The target was a clan AA aspartic protease from a Chloroflexota bacterium, or possibly one domain of it. Its binding site lay mostly on β-strands, with an exposed strand edge, a patch of aromatic and aliphatic side chains, and charged residues around the margin.

Target sequence: MRNPDGGLEAWVTVPIIDAYGELQLFEAIVDTGFTGWLTLPESDIRRLGLVHAGHRYSITASGNAERFEFYRAWVSWHDQLYWVEVFQSIDQPLLGMELLEGSNVALDAREGGEVIIEEVGSGLAT

Starting minibinder, 89 residues: LNVKLNKIQNLTLDIELVVIALDGKETTYYQTIKKKATAMDMMSITGAQADEVAKDLDIIRGFRMKGKVTNKDGELLLTLKIRGFRRLQ

A model of the two together, with the target as the first chain:
């Protein structure tokens, strides 16, 4: 799984409930450096009909406060629905540590390598 | 998913709310709602209660909420975690 710049990326499927109650499948990059839940581009947020829920400010590297809009979504994850924050992004969709919490993540860091995410304590890993 | 989200059914929603005080002490609250509704309606009720608790994020450290929507055929598990902007030690 290589991006246009030749870097390896760990992609996983993220099932999201749209505004009409239908499950829609999206792809996102596993990013352990992202401490939130999920980011999606504006086009995906609009297509899902997600409800705008507010904003946050974050200090950029330049020291300036930058306003980030977020939305709420129900994400199907580990056989349950999670009420998550979705930040609007202009980059690739990211899956963050808040959603990964409680999971074992195993990946083969090579082209065509598997990415396996399992709930800790599901009985499969012990 | 085990429950069709837009089908009207006799549903039970069980909510567990854990509020985390500024000093870190946790208090647990339970609520049960039985209603002829869709699972989407029950999800909306759960989310609305979470939004109501979120109004107190300036006087609590945070909260977590779990919901369970059940019918005769199965269950749907809902998880909500919301933290405040600042953590006090």
């Amino acid at each position: 799984m290589r991006n246009p710049d030749g870097g390896l990326e760990a992609w996983v499927t993220v099932p999201i409930i749209d505004a009409y109650g239908e499950l829609q499948l999206f792809e996102a990059i596993v990013d352990t450096g992202f401490t939130g839940w999920l980011t999606l581009p504006e086009s995906d947020i609009r297509r899902l009909g997600l409800v705008h829920a507010g904003h946050r400010y974050s200090i950029t590297a330049s020291g300036n406060a930058e306003r980030f809009e977020f939305y709420r979504a129900w994400v199907s994850w580990h056989d349950q629905l999670y009420w998550v924050e979705v930040f609007q992004s202009i980059d690739q969709p990211l899956l963050g540590m808040e959603l990964l919490e409680g999971s074992n993540v195993a990946l083969d860091a090579r082209e065509g390598g598997e990415v396996i995410i399992e709930e800790v304590g599901s009985g499969l890993a012990t | 998913l085990n429950v069709k989200l837009n089908k009207i059914q006799n549903l039970t929603l069980d909510i567990e709310l854990v509020v985390i005080a500024l000093d870190g002490k946790e208090t647990t609250y339970y609520q049960t709602i039985k209603k002829k509704a869709t699972a989407m309606d029950m999800m909306s009720i759960t989310g609305a209660q979470a939004d109501e608790v979120a109004k107190d994020l300036d006087i609590i450290r945070g909260f977590r909420m779990k919901g369970k929507v059940t019918n005769k055929d199965g269950e749907l598990l809902l998880t909500l975690k919301i933290r405040g902007f600042r953590r006090l030690q």

Every structure and every effect on binding described here was computed, and none was measured experimentally.

In the starting model, the binder's fourth strand paired with the target's strand edge, Leu77 and Thr79 making backbone hydrogen bonds to target Leu81 and, for Thr79, to Trp83 as well. The binder's first helix lay against target Trp74 and Leu81, and its N-terminal loop reached target Ile17, Tyr20 and Gly21. Each variant was made from the best design so far, the incumbent, and compared with it.

The first change, L77F, replaced a binder leucine that rested against target Gln80 and paired with the backbone of Leu81. The variant ranked about level with the start, which remained the incumbent. The binder moved, leaving Phe77 without a consistent partner, so the contacts at this position appeared to be dispensable.

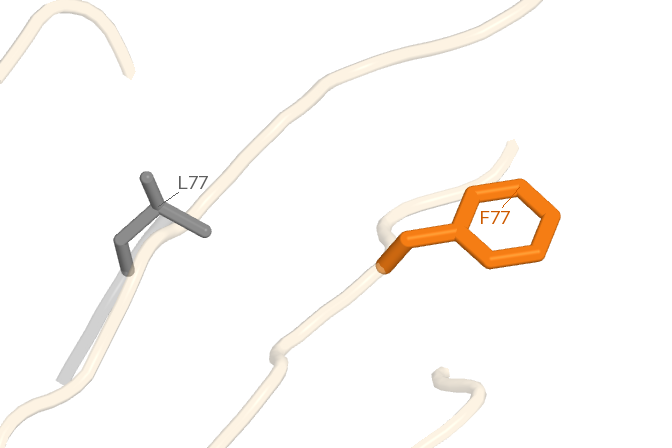
L77F, with the old binder laid onto the new pose and no target residue near enough to draw; close-ups show the old side chain in gray, the new one in orange and target residues in blue. In every panel, a dashed line is a polar contact in that particular model; only those that persist from model to model count as bonds in the text.

Further along the strand, L80R put arginine in place of a leucine that touched target Trp74 and Trp83. Predicted affinity was far lower, and the binder could not be placed reliably. A charged group was probably a poor substitute for hydrocarbon against these indole rings.

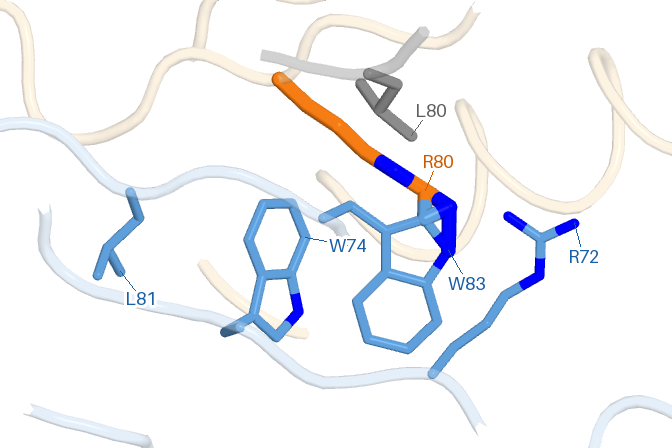
L80R with target Arg72, Trp74, Leu81 and Trp83.

L77Y returned to the binder leucine beside target Gln80 and Leu81. This variant ranked far worse, and no dependable binding mode emerged. Since phenylalanine had been tolerated, the added hydroxyl was the natural suspect, although there were no contacts to show why.

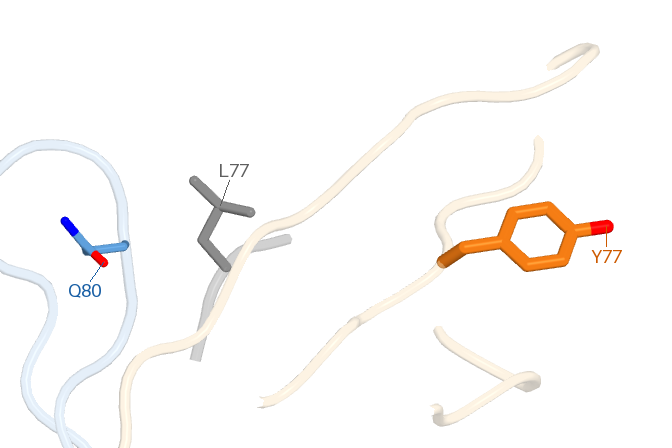
L77Y laid onto the earlier design's pose, with target Gln80.

In the binder's first helix, M43L changed a methionine lying against target Trp74 and Leu81. The variant was predicted to bind far more tightly and became the incumbent. Leu43 kept both contacts and added a hydrogen bond from its backbone to Trp74. The binder also shifted, bringing its Thr46 onto target Trp74, its Asp51 to Trp83 and its Thr79 against Gln80. Binder Leu76 and Leu77 lost their links to target Leu81, and Leu78 left Trp74.

In effect, the strand pairing had slid by two residues: binder Lys81 now made the backbone bonds to target Leu81 and Trp83, and binder Ile82 faced the tryptophans. The shorter, branched leucine plausibly let the helix seat differently, so much of the gain may have come from the rearrangement around it.

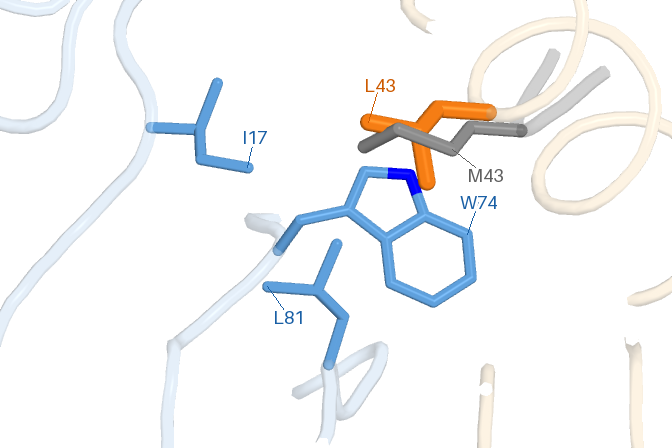
M43L with target Ile17, Trp74 and Leu81.

With Leu43 carried forward, R83K altered a binder arginine that leaned on target Trp37, formed salt bridges with Glu98 and Glu101, and hydrogen bonded to the Glu98 backbone. Predicted affinity was essentially unchanged, and the incumbent stayed. Lysine reproduced those interactions, suggesting that a positive charge on a long stem mattered more than the guanidinium group itself.

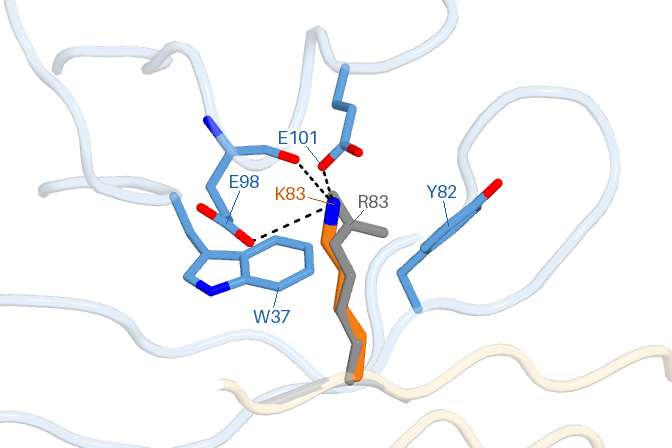
R83K with target Trp37, Tyr82, Glu98 and Glu101.

T46F placed phenylalanine where a threonine on the binder's helix touched target Trp74. The change was predicted to impair binding severely. Phe46 made no lasting contact, and on the binder's strand Lys81 no longer rested against target Gln80, nor Ile82 against Trp74. The ring may have been too large for the space, disturbing the strand as well.

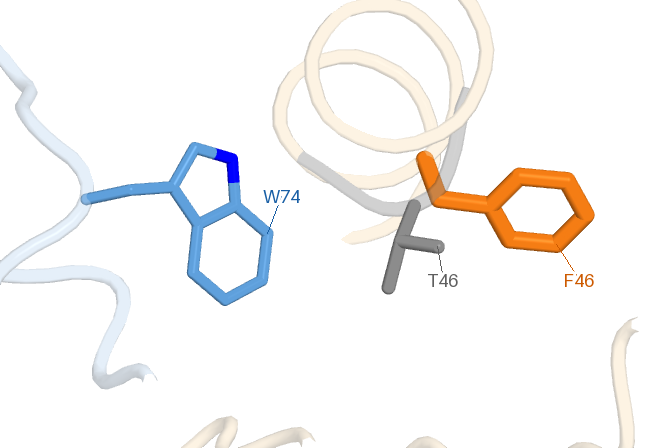
T46F beside target Trp74.

In the N-terminal loop, L5I changed a binder leucine that sat against target Ile17 and Gly21. The variant ranked far worse. Ile5 still reached Gly21 but lost Ile17. The two side chains are isomers, so shape was the likely cause: branching closer to the backbone would leave less bulk at the tip to meet Ile17.

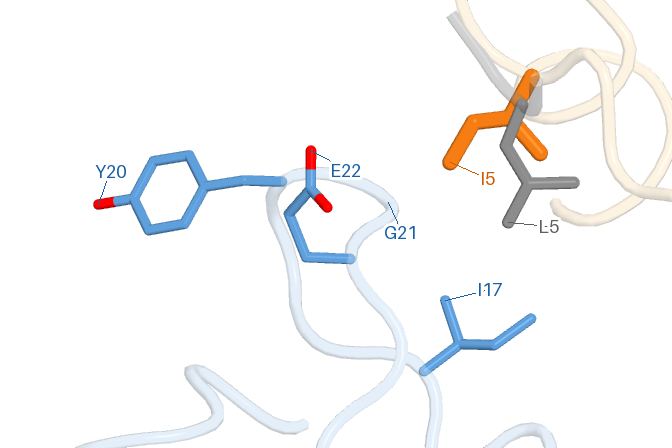
L5I with target Ile17, Tyr20, Gly21 and Glu22.

T46V exchanged the hydroxyl of binder Thr46, next to target Trp74, for a methyl group. Predicted affinity was much lower. Val46 still touched Trp74, but binder Thr79 lost its packing against target Gln80 and binder Lys81 its backbone bond to Trp83, while binder Arg87 moved away from target Arg56. Size alone therefore could not account for the preference for threonine. Its hydroxyl may have mattered, but the local contacts did not explain how.

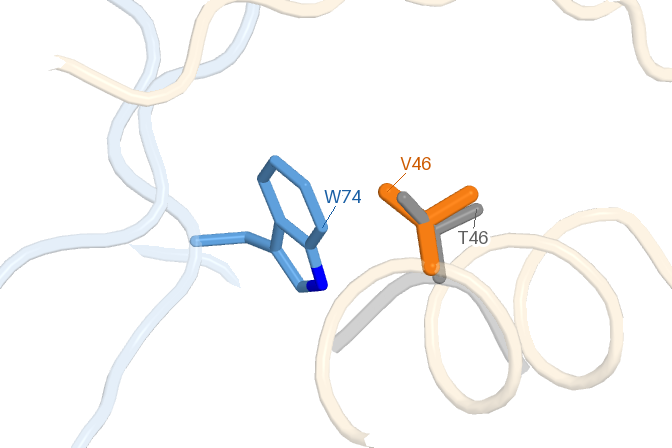
T46V beside target Trp74.

L78M substituted methionine for a leucine of the binder's strand that touched target Leu81. The ranking hardly moved, and the change was not kept. Met78 made the same contact, as might be expected where either flexible or branched hydrophobic surface would serve.

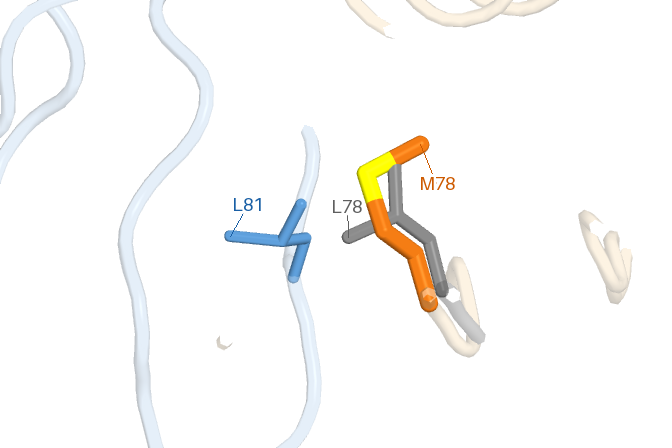
L78M beside target Leu81.

R83Y put tyrosine at the binder position that touched target Trp37 and bridged to Glu98 and Glu101. The variant was predicted to bind more weakly. Tyr83 lay against target Trp37 and Tyr82, but the salt bridges were gone. Taken with the neutral result for lysine, this suggested that aromatic packing could not repay the loss of charge pairing.

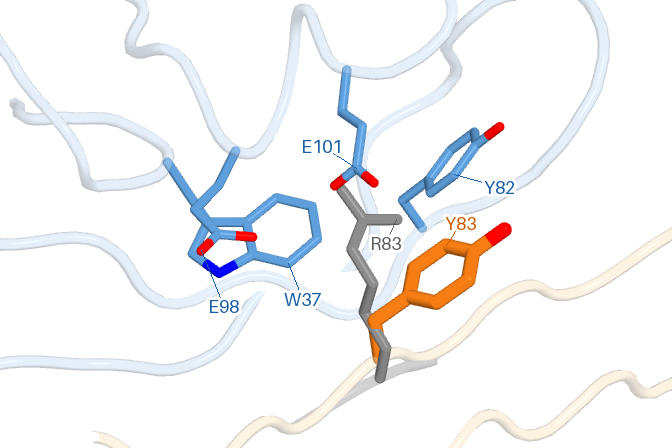
R83Y with target Trp37, Tyr82, Glu98 and Glu101.

D51W replaced an aspartate on the binder's helix that formed a salt bridge with target Arg72 and both touched and hydrogen bonded to Trp83. It ranked far below the incumbent, with no trustworthy placement of the binder. Tryptophan removed the negative charge and added considerable bulk, and either could have been responsible.

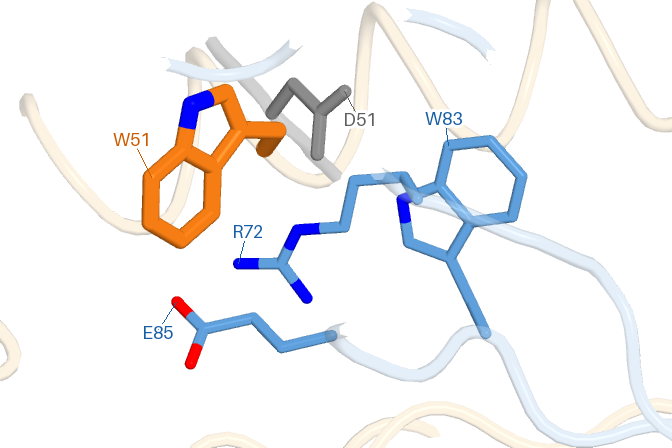
D51W with target Arg72, Trp83 and Glu85.

L43V shortened the binder leucine seated on target Trp74 and Leu81. Predicted affinity fell steeply, and the arrangement of the complex became uncertain. Valine probably could not reach across the patch, and its β-branching is also less suited to a helix. With methionine also ranking far below leucine, this position seemed to require a particular shape as well as hydrophobicity.

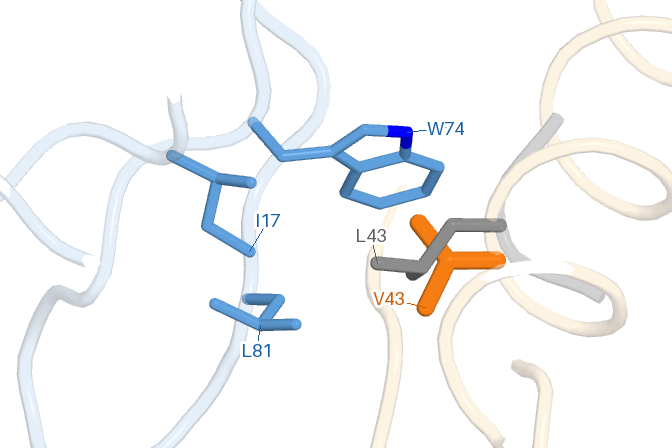
L43V with target Ile17, Trp74 and Leu81.

L5T introduced threonine where the binder's loop met target Ile17 and Gly21. This variant was predicted to bind much more weakly. Thr5 held no consistent contact with the target. Being β-branched like isoleucine, but smaller and more polar, it presumably also lacked leucine's nonpolar reach.

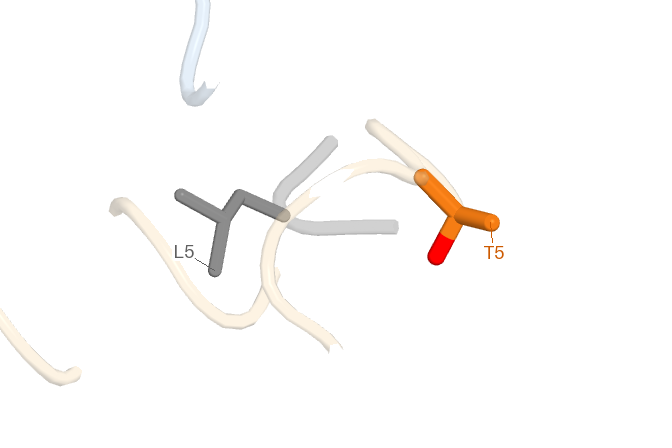
L5T, with the old binder laid onto the new pose and no target residue near enough to draw.

K81E reversed the charge of binder Lys81, which hydrogen bonded to target Gln80, lay along Gln80 and Tyr82, and paired with the backbone of Leu81 and Trp83. The variant probably ranked worse, though with some doubt, and was not kept. Glu81 preserved the packing and backbone pairing but lost the hydrogen bond to Gln80, which could account for a penalty.

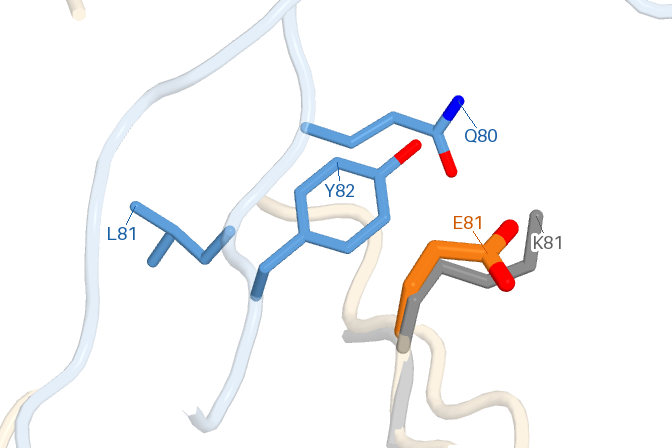
K81E with target Gln80, Leu81 and Tyr82.

T46Y brought tyrosine to the helix position where binder Thr46 touched target Trp74. The change was predicted to impair binding greatly, and the binder found no well-defined position. A hydroxyl on a large ring evidently could not stand in for threonine. Together with phenylalanine and valine, this pointed to a need for a side chain both small and polar.

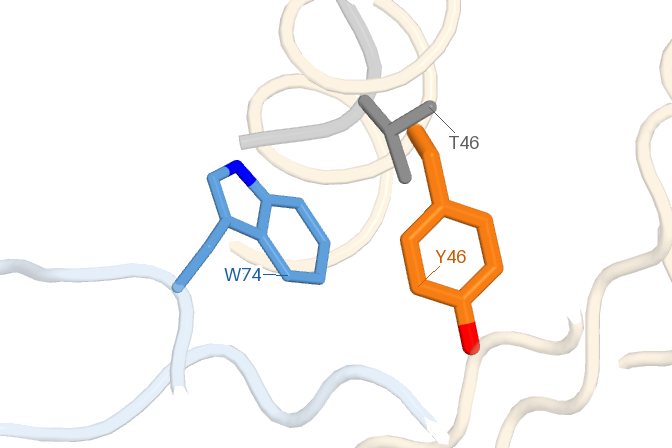
T46Y beside target Trp74.

I82K changed the binder isoleucine that lay against target Trp74 and Trp83. The variant ranked far worse. Lys82 had no stable partner, and the binder shifted: its Leu76, Leu77 and Leu78 regained contacts seen at the start, while its Thr79 and Lys81 lost their packing with target Gln80 and its Leu80 left Leu81. The strand seemed to have slipped back toward its original register, perhaps to keep the charge off the hydrophobic patch.

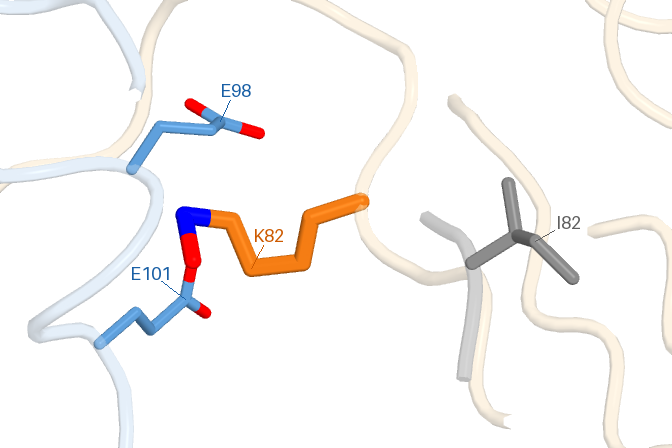
I82K, with the old binder laid onto the new pose and target Glu98 and Glu101 drawn.

I82Y set an aromatic ring at the same binder position, facing target Trp74 and Trp83. Predicted affinity was lower. Tyr82 kept Trp83 and gained both packing and a hydrogen bond with target Arg72, but lost Trp74. The new interactions were apparently worth less than a compact nonpolar group touching both tryptophans.

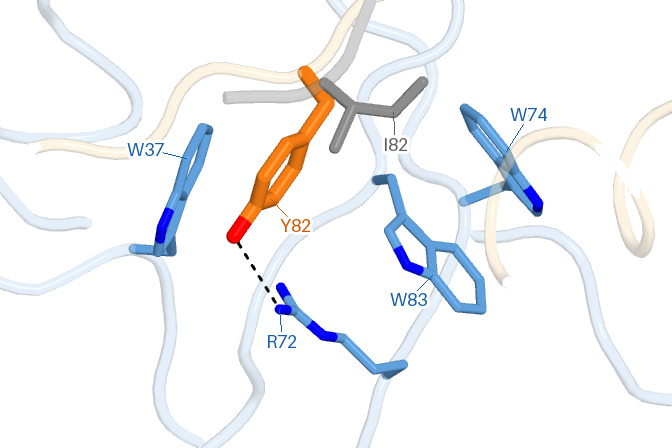
I82Y with target Trp37, Arg72, Trp74 and Trp83.

G47F added a side chain at binder Gly47, where the helix only grazed target Trp74 and Trp83. The variant was predicted to bind far more weakly and gave no reliable complex. The glycine's sparse contacts probably reflected a close approach of the helix backbone, with no room for a phenyl ring.

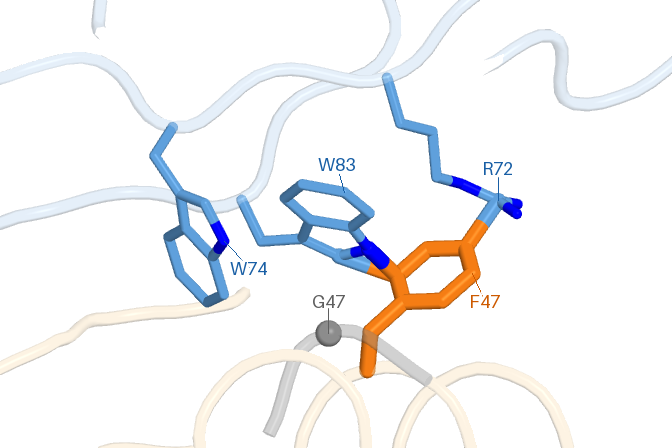
G47F with target Arg72, Trp74 and Trp83.

F85R replaced a phenylalanine on the binder's strand that had touched target Arg56 at the start but had no regular partner in the incumbent. The change was predicted to improve binding, and the variant became the new incumbent. Arg85 formed salt bridges with target Glu98 and Glu101, alongside binder Arg83. The gain likely came from turning an idle hydrophobic side chain into another positive charge facing the acidic pair.

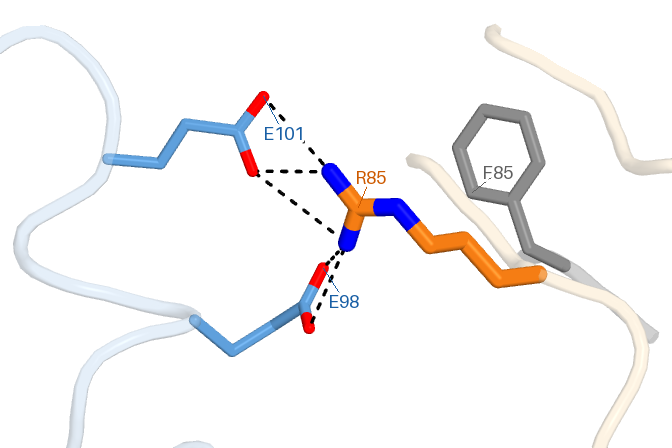
F85R with target Glu98 and Glu101.

That variant, carrying M43L and F85R, was the best overall. It ranked far better than the start, and its interface was modelled with confidence.

Final sequence: LNVKLNKIQNLTLDIELVVIALDGKETTYYQTIKKKATAMDMLSITGAQADEVAKDLDIIRGFRMKGKVTNKDGELLLTLKIRGRRRLQ

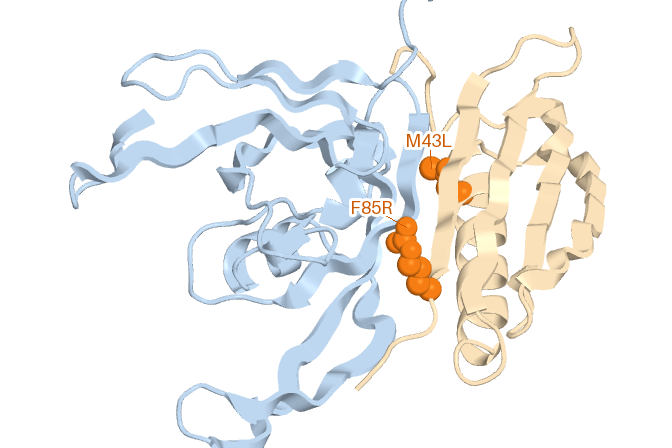
The whole final complex, with the target in pale blue, the binder in pale orange, and the side chains changed by M43L and F85R as orange spheres.

Overall, the predictions favored a binder that paired a strand with the backbone of target Leu81 and Trp83, here through binder Thr79 and Lys81, and covered target Trp74, Leu81 and Trp83 with well-fitted aliphatic side chains. On the binder, that meant leucine at 43, supported by Leu80 and Ile82, with either leucine or methionine at 78. The helix fared best with small, polar Thr46, with Gly47 where it passed the tryptophans, and with Asp51 facing target Arg72 and Trp83. At the margins, the predictions favored binder Leu5 against target Ile17 and Gly21, and positive charges opposite target Glu98 and Glu101: arginine or lysine at binder position 83, and arginine at 85. Lysine was probably preferable to glutamate at binder position 81.

The changes to avoid in the binder, on the same predictions, were positive charges facing the tryptophans at 80 or 82, aromatic rings at 46, 47 or 51, and tyrosine at 77, 82 or 83. Even conservative changes, such as isoleucine at 5 or valine at 43 or 46, carried large predicted penalties, suggesting that this site was sensitive to the exact shape and polarity of each side chain.